Mutations in a minibinder designed against an LptE family protein

An arginine projecting from a helix, met by a cluster of acidic binder side chains, was the most distinctive residue of the site. The target was an LptE family protein from Verrucomicrobiales, and the 81-residue binder consisted of two helices joined by a loop. All structures and binding changes described here came from computational modelling of the interface, and none was measured.

Target sequence: MSSCIGYKLGNNKPTNLQRINSVSVPIFKNETLEPRLQTLVTNATVKALQQAGTYRISKPELSDATLFATIKNISRKQLRSTRENVLKTKEIEIIIDVIFSVEENRTGKILDKGTIKGNSTSYLDSNFQLTKRQAIQLAANDLAKKISARISEGF

Starting binder sequence: SELEELEMSLRMTEMNMATLERNYEDNREMIEYYYYYMPGYTEEEYREEMEELEEDYEEDMEELEEQAERVREQIRRARNQ

The two are predicted to dock like this:
């Protein structure tokens, strides 16, 4: 009857992060040539962490830990699809690579670190610049979910 | 049919417009957050990021609006056959 009291429901937080309740997320560094990618990826990551609800996102001086990340690379792959004189639809894969660390603010101790890849597969008409930006946003959203899952649930 | 395919293309374009607007609003809110509440932007960086976000949004929305009009014209032509 009372066995559920001894277990935390819905809490899969990694062991090293169990005492962390709040996280600050400085703007990620962008080592790529894609302009404003740091804005896209950082914003998506904060949104994913807020949706997960595991951590309060707050200022560094009010946070238990800080999530640092550097965007190392973005790559685009096109599946070759040649049609007579007209490119109708192309399949595009976008891959974004980050390295990240989670540091405890009081001690400077690194509580987690790693490399995460986010990706999307989208279909583009050859004339749509917007479709490229949307494909990048989708890859950033996938990356953000993976970062959030990593530090919220240990994946 | 050709008309059904064109109508689906128009709906997809309209969905992309809605997605663009949501992404714009989300990104705008985060730029403001990183200027007013988090150490992340100088005043010049904030202004540049907001200007570039607005310019990209306007350019992308204009392109989607032009795409939608092209598809609407094709729909009108298909209905007049």
């Amino acid at each position: 009857m009372s066995s559920c009291i001894g277990y935390k429901l819905g809490n899969n937080k990694p062991t090293n992060l169990q005492r962390i309740n709040s996280v600050s997320v400085p703007i990620f560094k962008n080592e790529t040539l894609e302009p404003r990618l740091q804005t896209l990826v950082t914003n998506a990551t904060v949104k994913a962490l807020q949706q997960a609800g595991t951590y309060r996102i707050s200022k560094p001086e009010l946070s238990d830990a800080t999530l640092f990340a550097t965007i190392k690379n973005i790559s685009r792959k096109q599946l070759r699809s040649t049609r007579e004189n007209v490119l109708k639809t192309k399949e595009i894969e976008i891959i974004i690579d980050v390295i990240f660390s989670v540091e405890e603010n009081r001690t400077g101790k690194i509580l987690d670190k790693g490399t995460i890849k986010g990706n999307s597969t989208s279909y583009l008409d050859s004339n749509f610049q917007l479709t490229k930006r949307q494909a990048i946003q989708l890859a950033a959203n996938d990356l953000a979910k993976k970062i959030s899952a990593r530090i919220s649930e240990g994946f | 049919s050709e008309l059904e395919e064109l109508e689906m293309s128009l709906r997809m374009t309209e969905m992309n417009m809605a997605t663009l607007e949501r992404n714009y609003e989300d990104n705008r809110e985060m730029i403001e957050y990183y200027y007013y509440y988090m150490p992340g932007y100088t005043e010049e960086e904030y202004r540049e990021e907001m200007e570039e976000l607005e310019e990209d949004y306007e350019e992308d929305m204009e392109e989607l609006e032009e795409q939608a009009e092209r598809v609407r014209e094709q729909i009108r032509r298909a209905r007049n056959q």

The arginine, target Arg133, lay with target Arg36 against the binder's second helix. The first helix ran along the target helix spanning Thr39 to Lys47 and continued toward the target loop carrying Phe128. Each design was built on, and compared with, the best one so far, called the template. All mutations were in the binder.

1. N16Y, in the first helix, gave a predicted gain. Asn16 had offered only a backbone hydrogen bond to target Gln134, whereas the tyrosine packed against target Phe128, Leu130 and Leu138. The larger aromatic side chain probably helped by covering nonpolar surface that asparagine could not reach. Binder Thr13 also came to rest on target Phe128, and this design became the template.

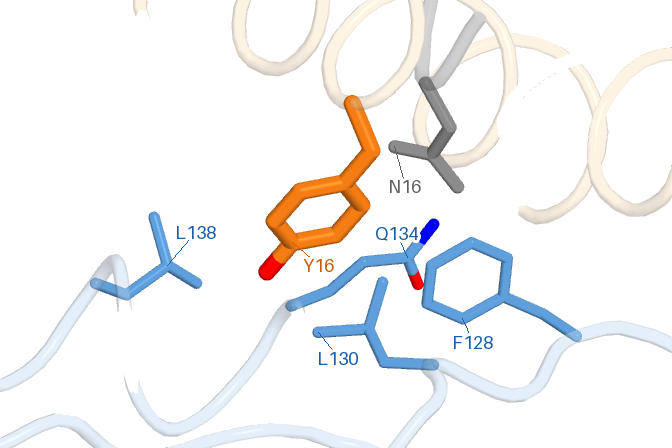
N16Y beside target Phe128, Leu130, Gln134 and Leu138, with the old side chain in gray, the new one in orange and target residues in blue. In every panel, a dashed line is a polar contact in that particular model; the text goes by what most predictions agree on, which may be fewer bonds.

2. Y34V, in the first helix, and Y41S, in the loop, together produced a large predicted loss. Tyr34 had hydrogen-bonded to the backbone of target Val25 and lain against target Ile27, Thr42 and Val46, while Tyr41 also covered Ile27. The variant could not be placed reliably on the target, perhaps because two short side chains left this patch bare. The template was kept.

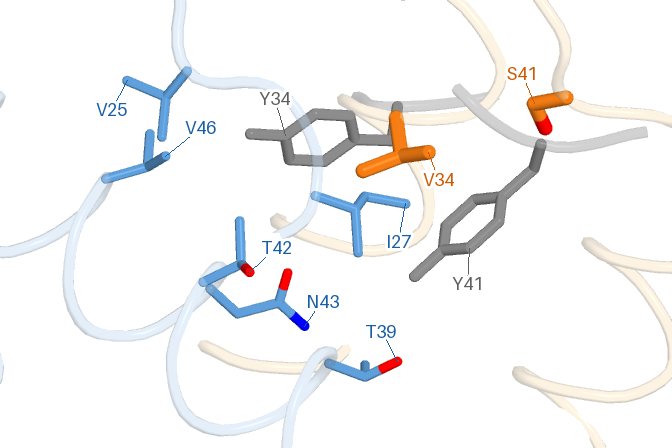
Y34V and Y41S, overlaid on the template's pose, with target Val25, Ile27, Thr39, Thr42, Asn43 and Val46.

3. With Y41S alone, predicted affinity decreased. Serine made no lasting contact where the loop tyrosine had met target Ile27, and binder Tyr34 lost its contact with target Val46. The ring at position 41 therefore seemed useful in itself, and the heavier loss in design 2 suggested that Tyr34 contributed as well. Tyr41 was retained.

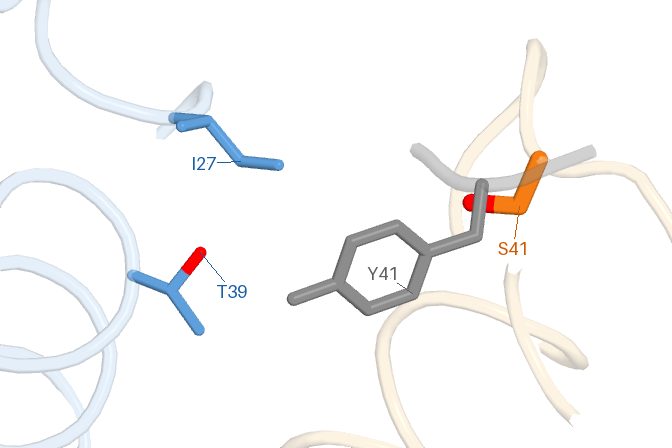
Y41S with target Ile27 and Thr39.

4. The predicted effect of L53I, in the second helix, was negative. Leu53 had no persistent target contact, and isoleucine only grazed target Arg36, so direct contacts did not explain the result. Isoleucine branches close to the backbone and may have fitted less well between the binder's helices, consistent with contacts being lost at binder Thr13, Tyr33 and Tyr34. Leucine stayed.

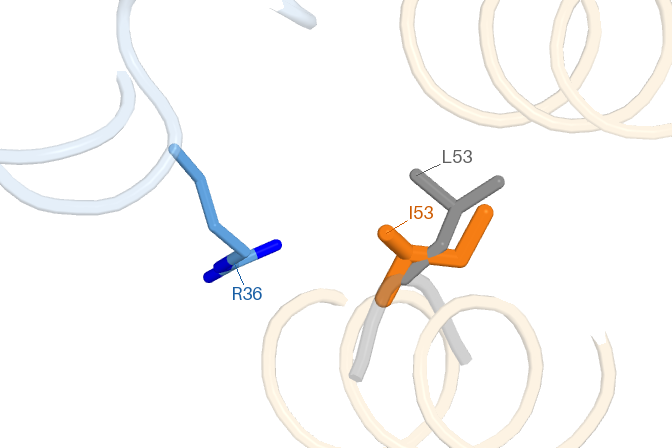
L53I with target Arg36.

5. Combining M30E in the first helix with Y41A in the loop sharply decreased predicted affinity. Met30 had rested on target Asn43, Val46 and Lys47, and Tyr41 on target Ile27; the variant had no dependable binding pose. A carboxylate is costly to bury against valine, but shortening Tyr41 had already been unfavorable, so the loss could not be assigned to either mutation. Neither was adopted.

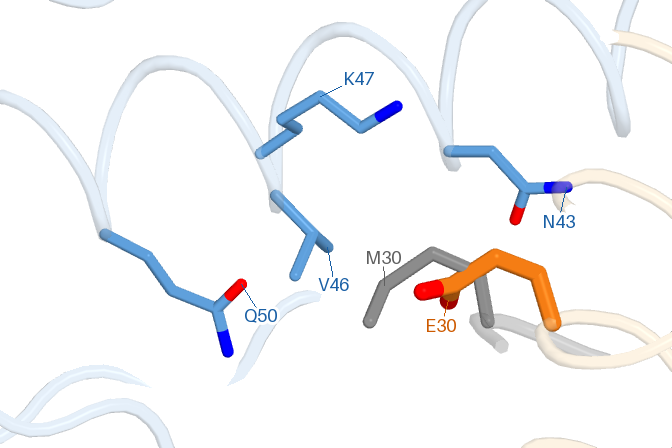
M30E with target Asn43, Val46, Lys47 and Gln50.

6. E5K and M30R, both in the first helix, led to a large predicted loss. The first removed a salt bridge to target Lys88, and the second put a positive charge where methionine had touched target Val46 and Lys47. No convincing complex emerged. Repulsion from either lysine, or the loss of nonpolar packing, could have been responsible, and the template was unchanged.

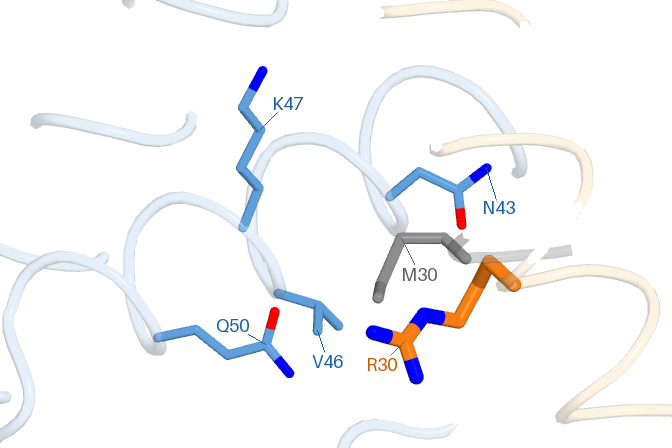
M30R with target Asn43, Val46, Lys47 and Gln50.

7. S9A and M30F, both in the first helix, brought a large predicted gain. Ala9 settled against target Asn127, which serine had only skimmed. Phe30 kept the contact with target Asn43 and, in place of Val46 and Lys47, reached target Ile27, Thr39 and Thr42. A flat ring plausibly suited this shallow surface, and alanine favors helix formation, although their contributions were not separated. Binder Asp26 also gained a hydrogen bond to target Asn43. Both mutations entered the template.

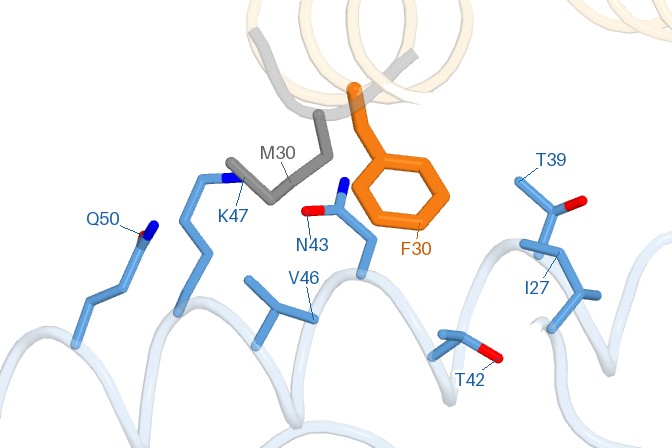
M30F with target Ile27, Thr39, Thr42, Asn43, Val46, Lys47 and Gln50.

8. Predicted affinity decreased with D60Q and Q67I, both in the second helix. Gln60 still lay against target Thr131 and Arg133 and hydrogen-bonded to the threonine, but it could not form the aspartate's salt bridge. Ile67 touched target Gln129, giving up the glutamine's hydrogen bond to that residue's backbone and its packing on target Phe128. Binder Glu59 lost its salt bridge to Arg133 too. Either polar loss may have mattered, and the pair was discarded.

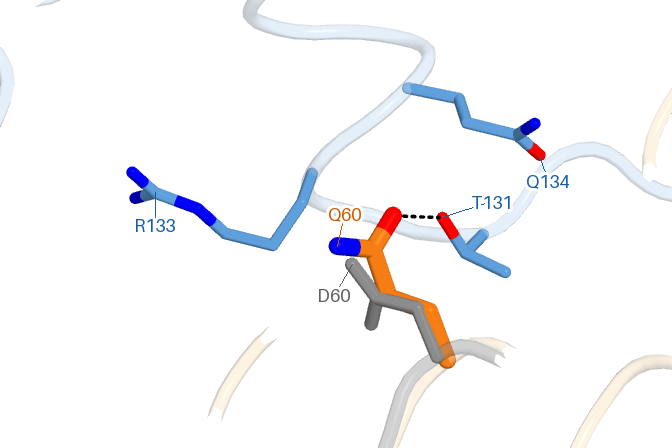
D60Q with target Thr131, Arg133 and Gln134.

9. On its own, Y34R had a strongly negative predicted effect. Arginine still reached target Ile27 from the first helix but lacked the hydrogen bond to the backbone of target Val25. Binder Phe30 and Ile31 also lost contact with target Ile27 and Thr39, respectively. As with valine earlier, the likely deficit was a rigid ring that could both cover nonpolar surface and position a hydroxyl. Tyr34 remained.

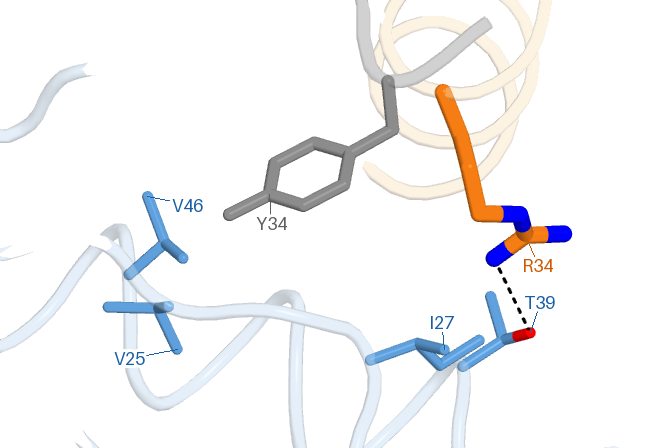
Y34R with target Val25, Ile27, Thr39 and Val46.

10. A large predicted loss followed F30I in the first helix and Q74I in the second. Ile30 touched target Asn43 and Val46, relinquishing the ring's contacts with target Ile27, Thr39 and Thr42. Gln74 had only brushed target Asn127, and its replacement made no stable contact. The reduced coverage at position 30 was the more evident explanation, though it was not tested alone. The template stood.

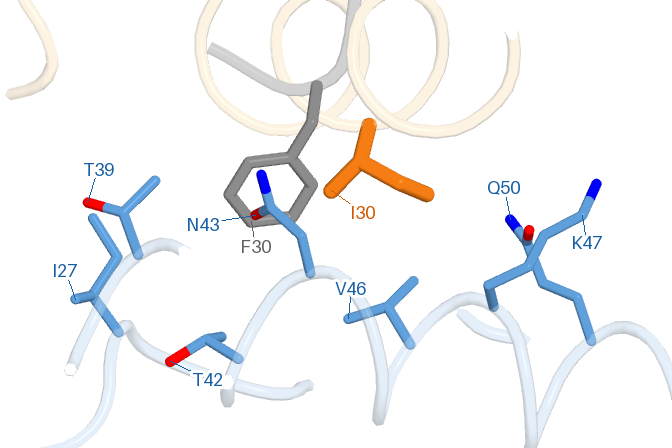
F30I with target Ile27, Thr39, Thr42, Asn43, Val46, Lys47 and Gln50.

11. F30L, paired with the loop mutation M38Q, decreased predicted affinity substantially. Like isoleucine, Leu30 reached only target Asn43 and Val46, suggesting that hydrophobicity could not substitute for the ring's shape. Gln38 of the binder lay against target Pro26, away from the Ser58 and Lys59 that methionine had covered, and this may have added to the loss. Both mutations were dropped.

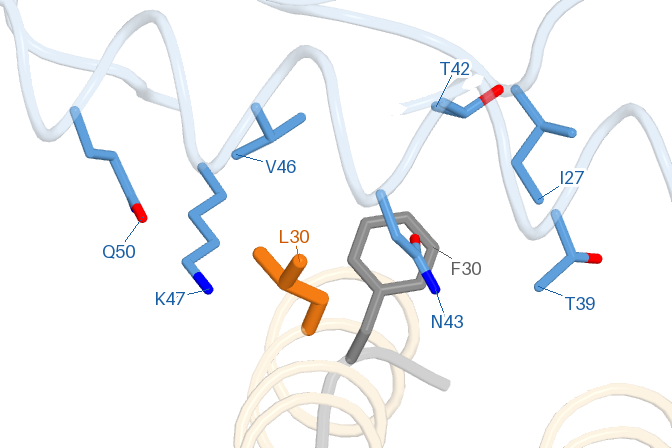
F30L with target Ile27, Thr39, Thr42, Asn43, Val46, Lys47 and Gln50.

12. For G40K in the loop and Q74R in the second helix, the predicted effect was strongly negative. Lys40 made only glancing contact with target Pro26 and Ile27, Arg74 gained a hydrogen bond to target Asn127, and binder Ile31 left target Thr39. These changes poorly explained so large a loss. Glycine may have allowed a loop conformation difficult for other residues. Neither mutation was carried forward.

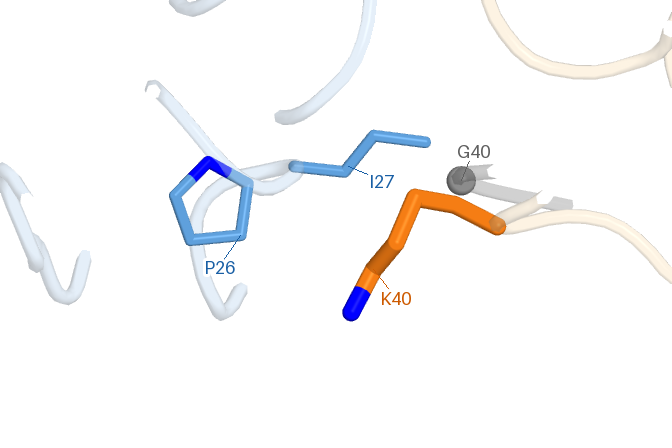
G40K with target Pro26 and Ile27.

13. N23H in the first helix and M38T in the loop resulted in a large predicted loss. His23 packed on target Gln137 and hydrogen-bonded to target Asn141, doing more than asparagine had. Thr38, however, did not hold methionine's contacts with target Ser58 and Lys59, and binder Phe30 and Tyr41 each lost an interaction. The shorter loop residue may have loosened this region, or histidine may have shifted the helix. The template was retained.

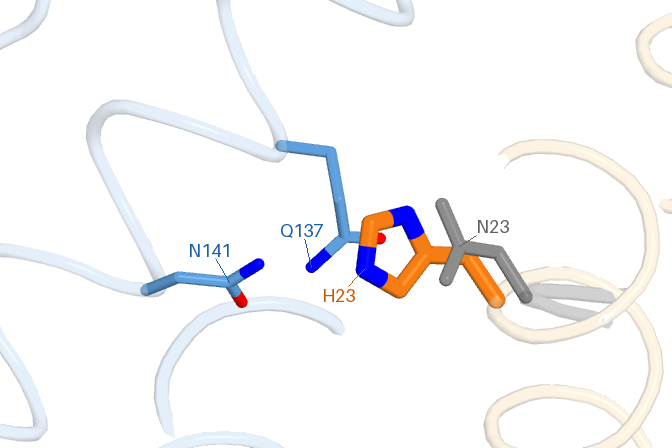
N23H with target Gln137 and Asn141.

14. Predicted affinity fell steeply with Y16S and F30V, both in the first helix. Ser16 preserved the backbone hydrogen bond to target Gln134 but no longer covered target Phe128 and Leu130. Val30 was confined to target Asn43 and Val46. Removing two rings probably left both nonpolar patches underfilled, in unknown proportion, and the design was set aside.

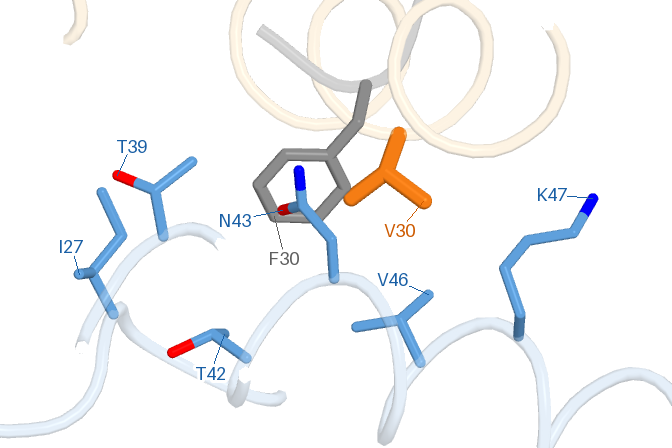
F30V with target Ile27, Thr39, Thr42, Asn43, Val46 and Lys47.

15. E49Q, in the second helix, gave a predicted loss. Glutamine kept the hydrogen bond to target Thr39 but lost the packing there and the salt bridge to target Arg36. Because the two side chains are nearly identical in size, the negative charge appeared to be what mattered. Glu49 was kept.

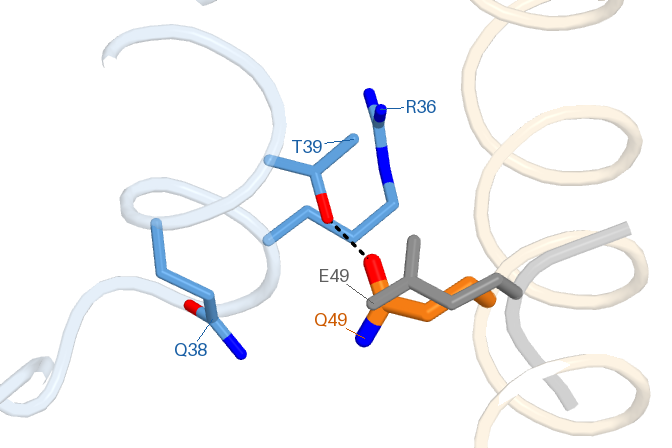
E49Q with target Arg36, Gln38 and Thr39.

16. With P39D in the loop and D56F in the second helix, predicted affinity increased. Phe56 exchanged salt bridges to target Arg36 and Arg133 for packing against both arginines and target Pro35. Aromatic rings can stack on arginine and proline, and the neighboring binder acids still supplied countercharge. Asp39 replaced a proline with no regular contact and sat near the like-charged target Glu61. Phe56 thus seemed the likelier source of the gain, although it was not isolated. Both mutations joined the template.

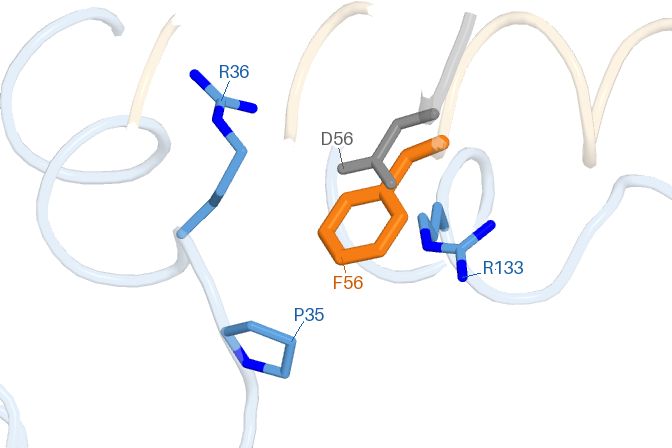
D56F with target Pro35, Arg36 and Arg133.

17. D60A, in the second helix, caused a large predicted loss. Alanine only grazed target Leu130, abandoning the salt bridge to target Arg133 and the packing on Thr131 and Arg133. Binder Ala9, Thr13 and Tyr16 also lost contacts with target residues 127 to 129. Together with design 8, this suggested that the aspartate helped anchor this end of the interface. It stayed in place.

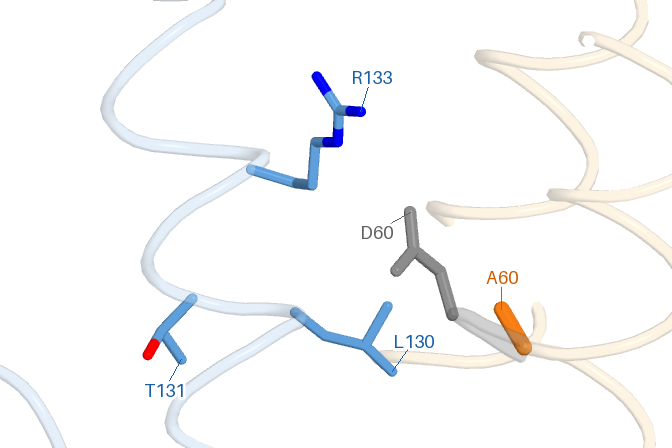
D60A with target Leu130, Thr131 and Arg133.

18. The predicted effect of E49M and L64E, both in the second helix, was strongly negative. Glu49 had paired with target Arg36 and hydrogen-bonded to target Gln38 and Thr39, while Leu64 had rested on target Thr131. The modelled placement of the variant was too uncertain to interpret. Losing the charge at position 49 had been unfavorable before, and burying one at 64 may have compounded it. Neither mutation was kept.

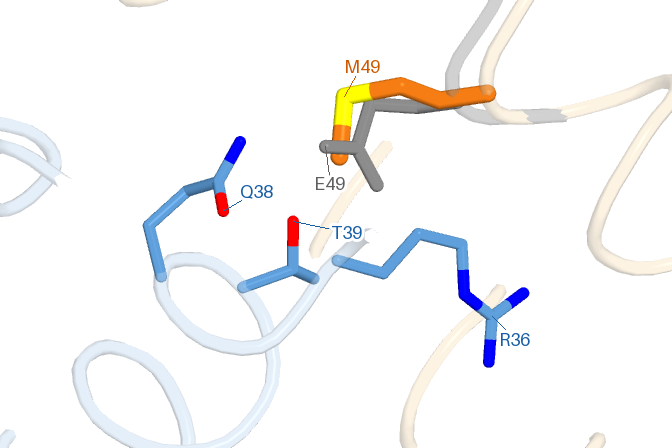
E49M with target Arg36, Gln38 and Thr39.

19. N23S, in the first helix, left predicted affinity essentially unchanged. Serine, like asparagine, made only marginal contact with target Gln137, suggesting that a small polar residue here contributed little. The template was not replaced.

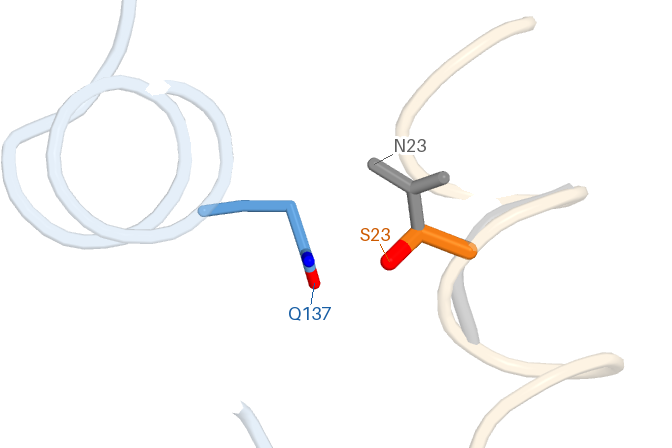
N23S with target Gln137.

Design 16 was the best overall, carrying S9A, N16Y, M30F, P39D and D56F. It showed a large predicted gain over the start, and its interface was modelled with confidence.

Final binder sequence: SELEELEMALRMTEMYMATLERNYEDNREFIEYYYYYMDGYTEEEYREEMEELEEFYEEDMEELEEQAERVREQIRRARNQ

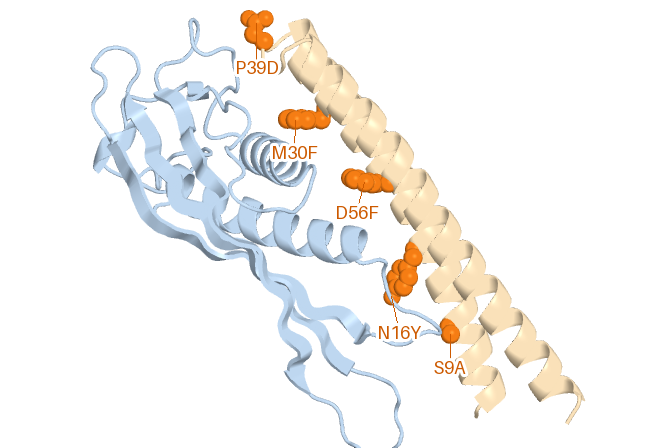
The final complex, with the target in pale blue, the binder in pale orange and side chains that differ from the start as orange spheres.

The predictions favored aromatic side chains over this target's exposed patches. Binder Tyr16 served the loop around target Phe128 and Leu130, while Phe30, Tyr34 and Tyr41 converged on target Ile27 and the adjacent helix, with the tyrosines adding hydrogen bonds to the Val25 backbone and Thr39. Target Arg36 and Arg133 were best met by acids at binder positions 49 and 60, with a ring at 56 between them. Support for Phe30 and Phe56 came only from paired mutations, as did that for Ala9, Met38, Gly40, Leu64 and Gln67.

The predictions disfavored small or charged replacements for the rings, aliphatic residues at 30 in the combinations tried, neutralizing Glu49 or Asp60, and isoleucine at 53. Position 23 tolerated serine, and extra contacts at the margins did not by themselves bring a predicted gain.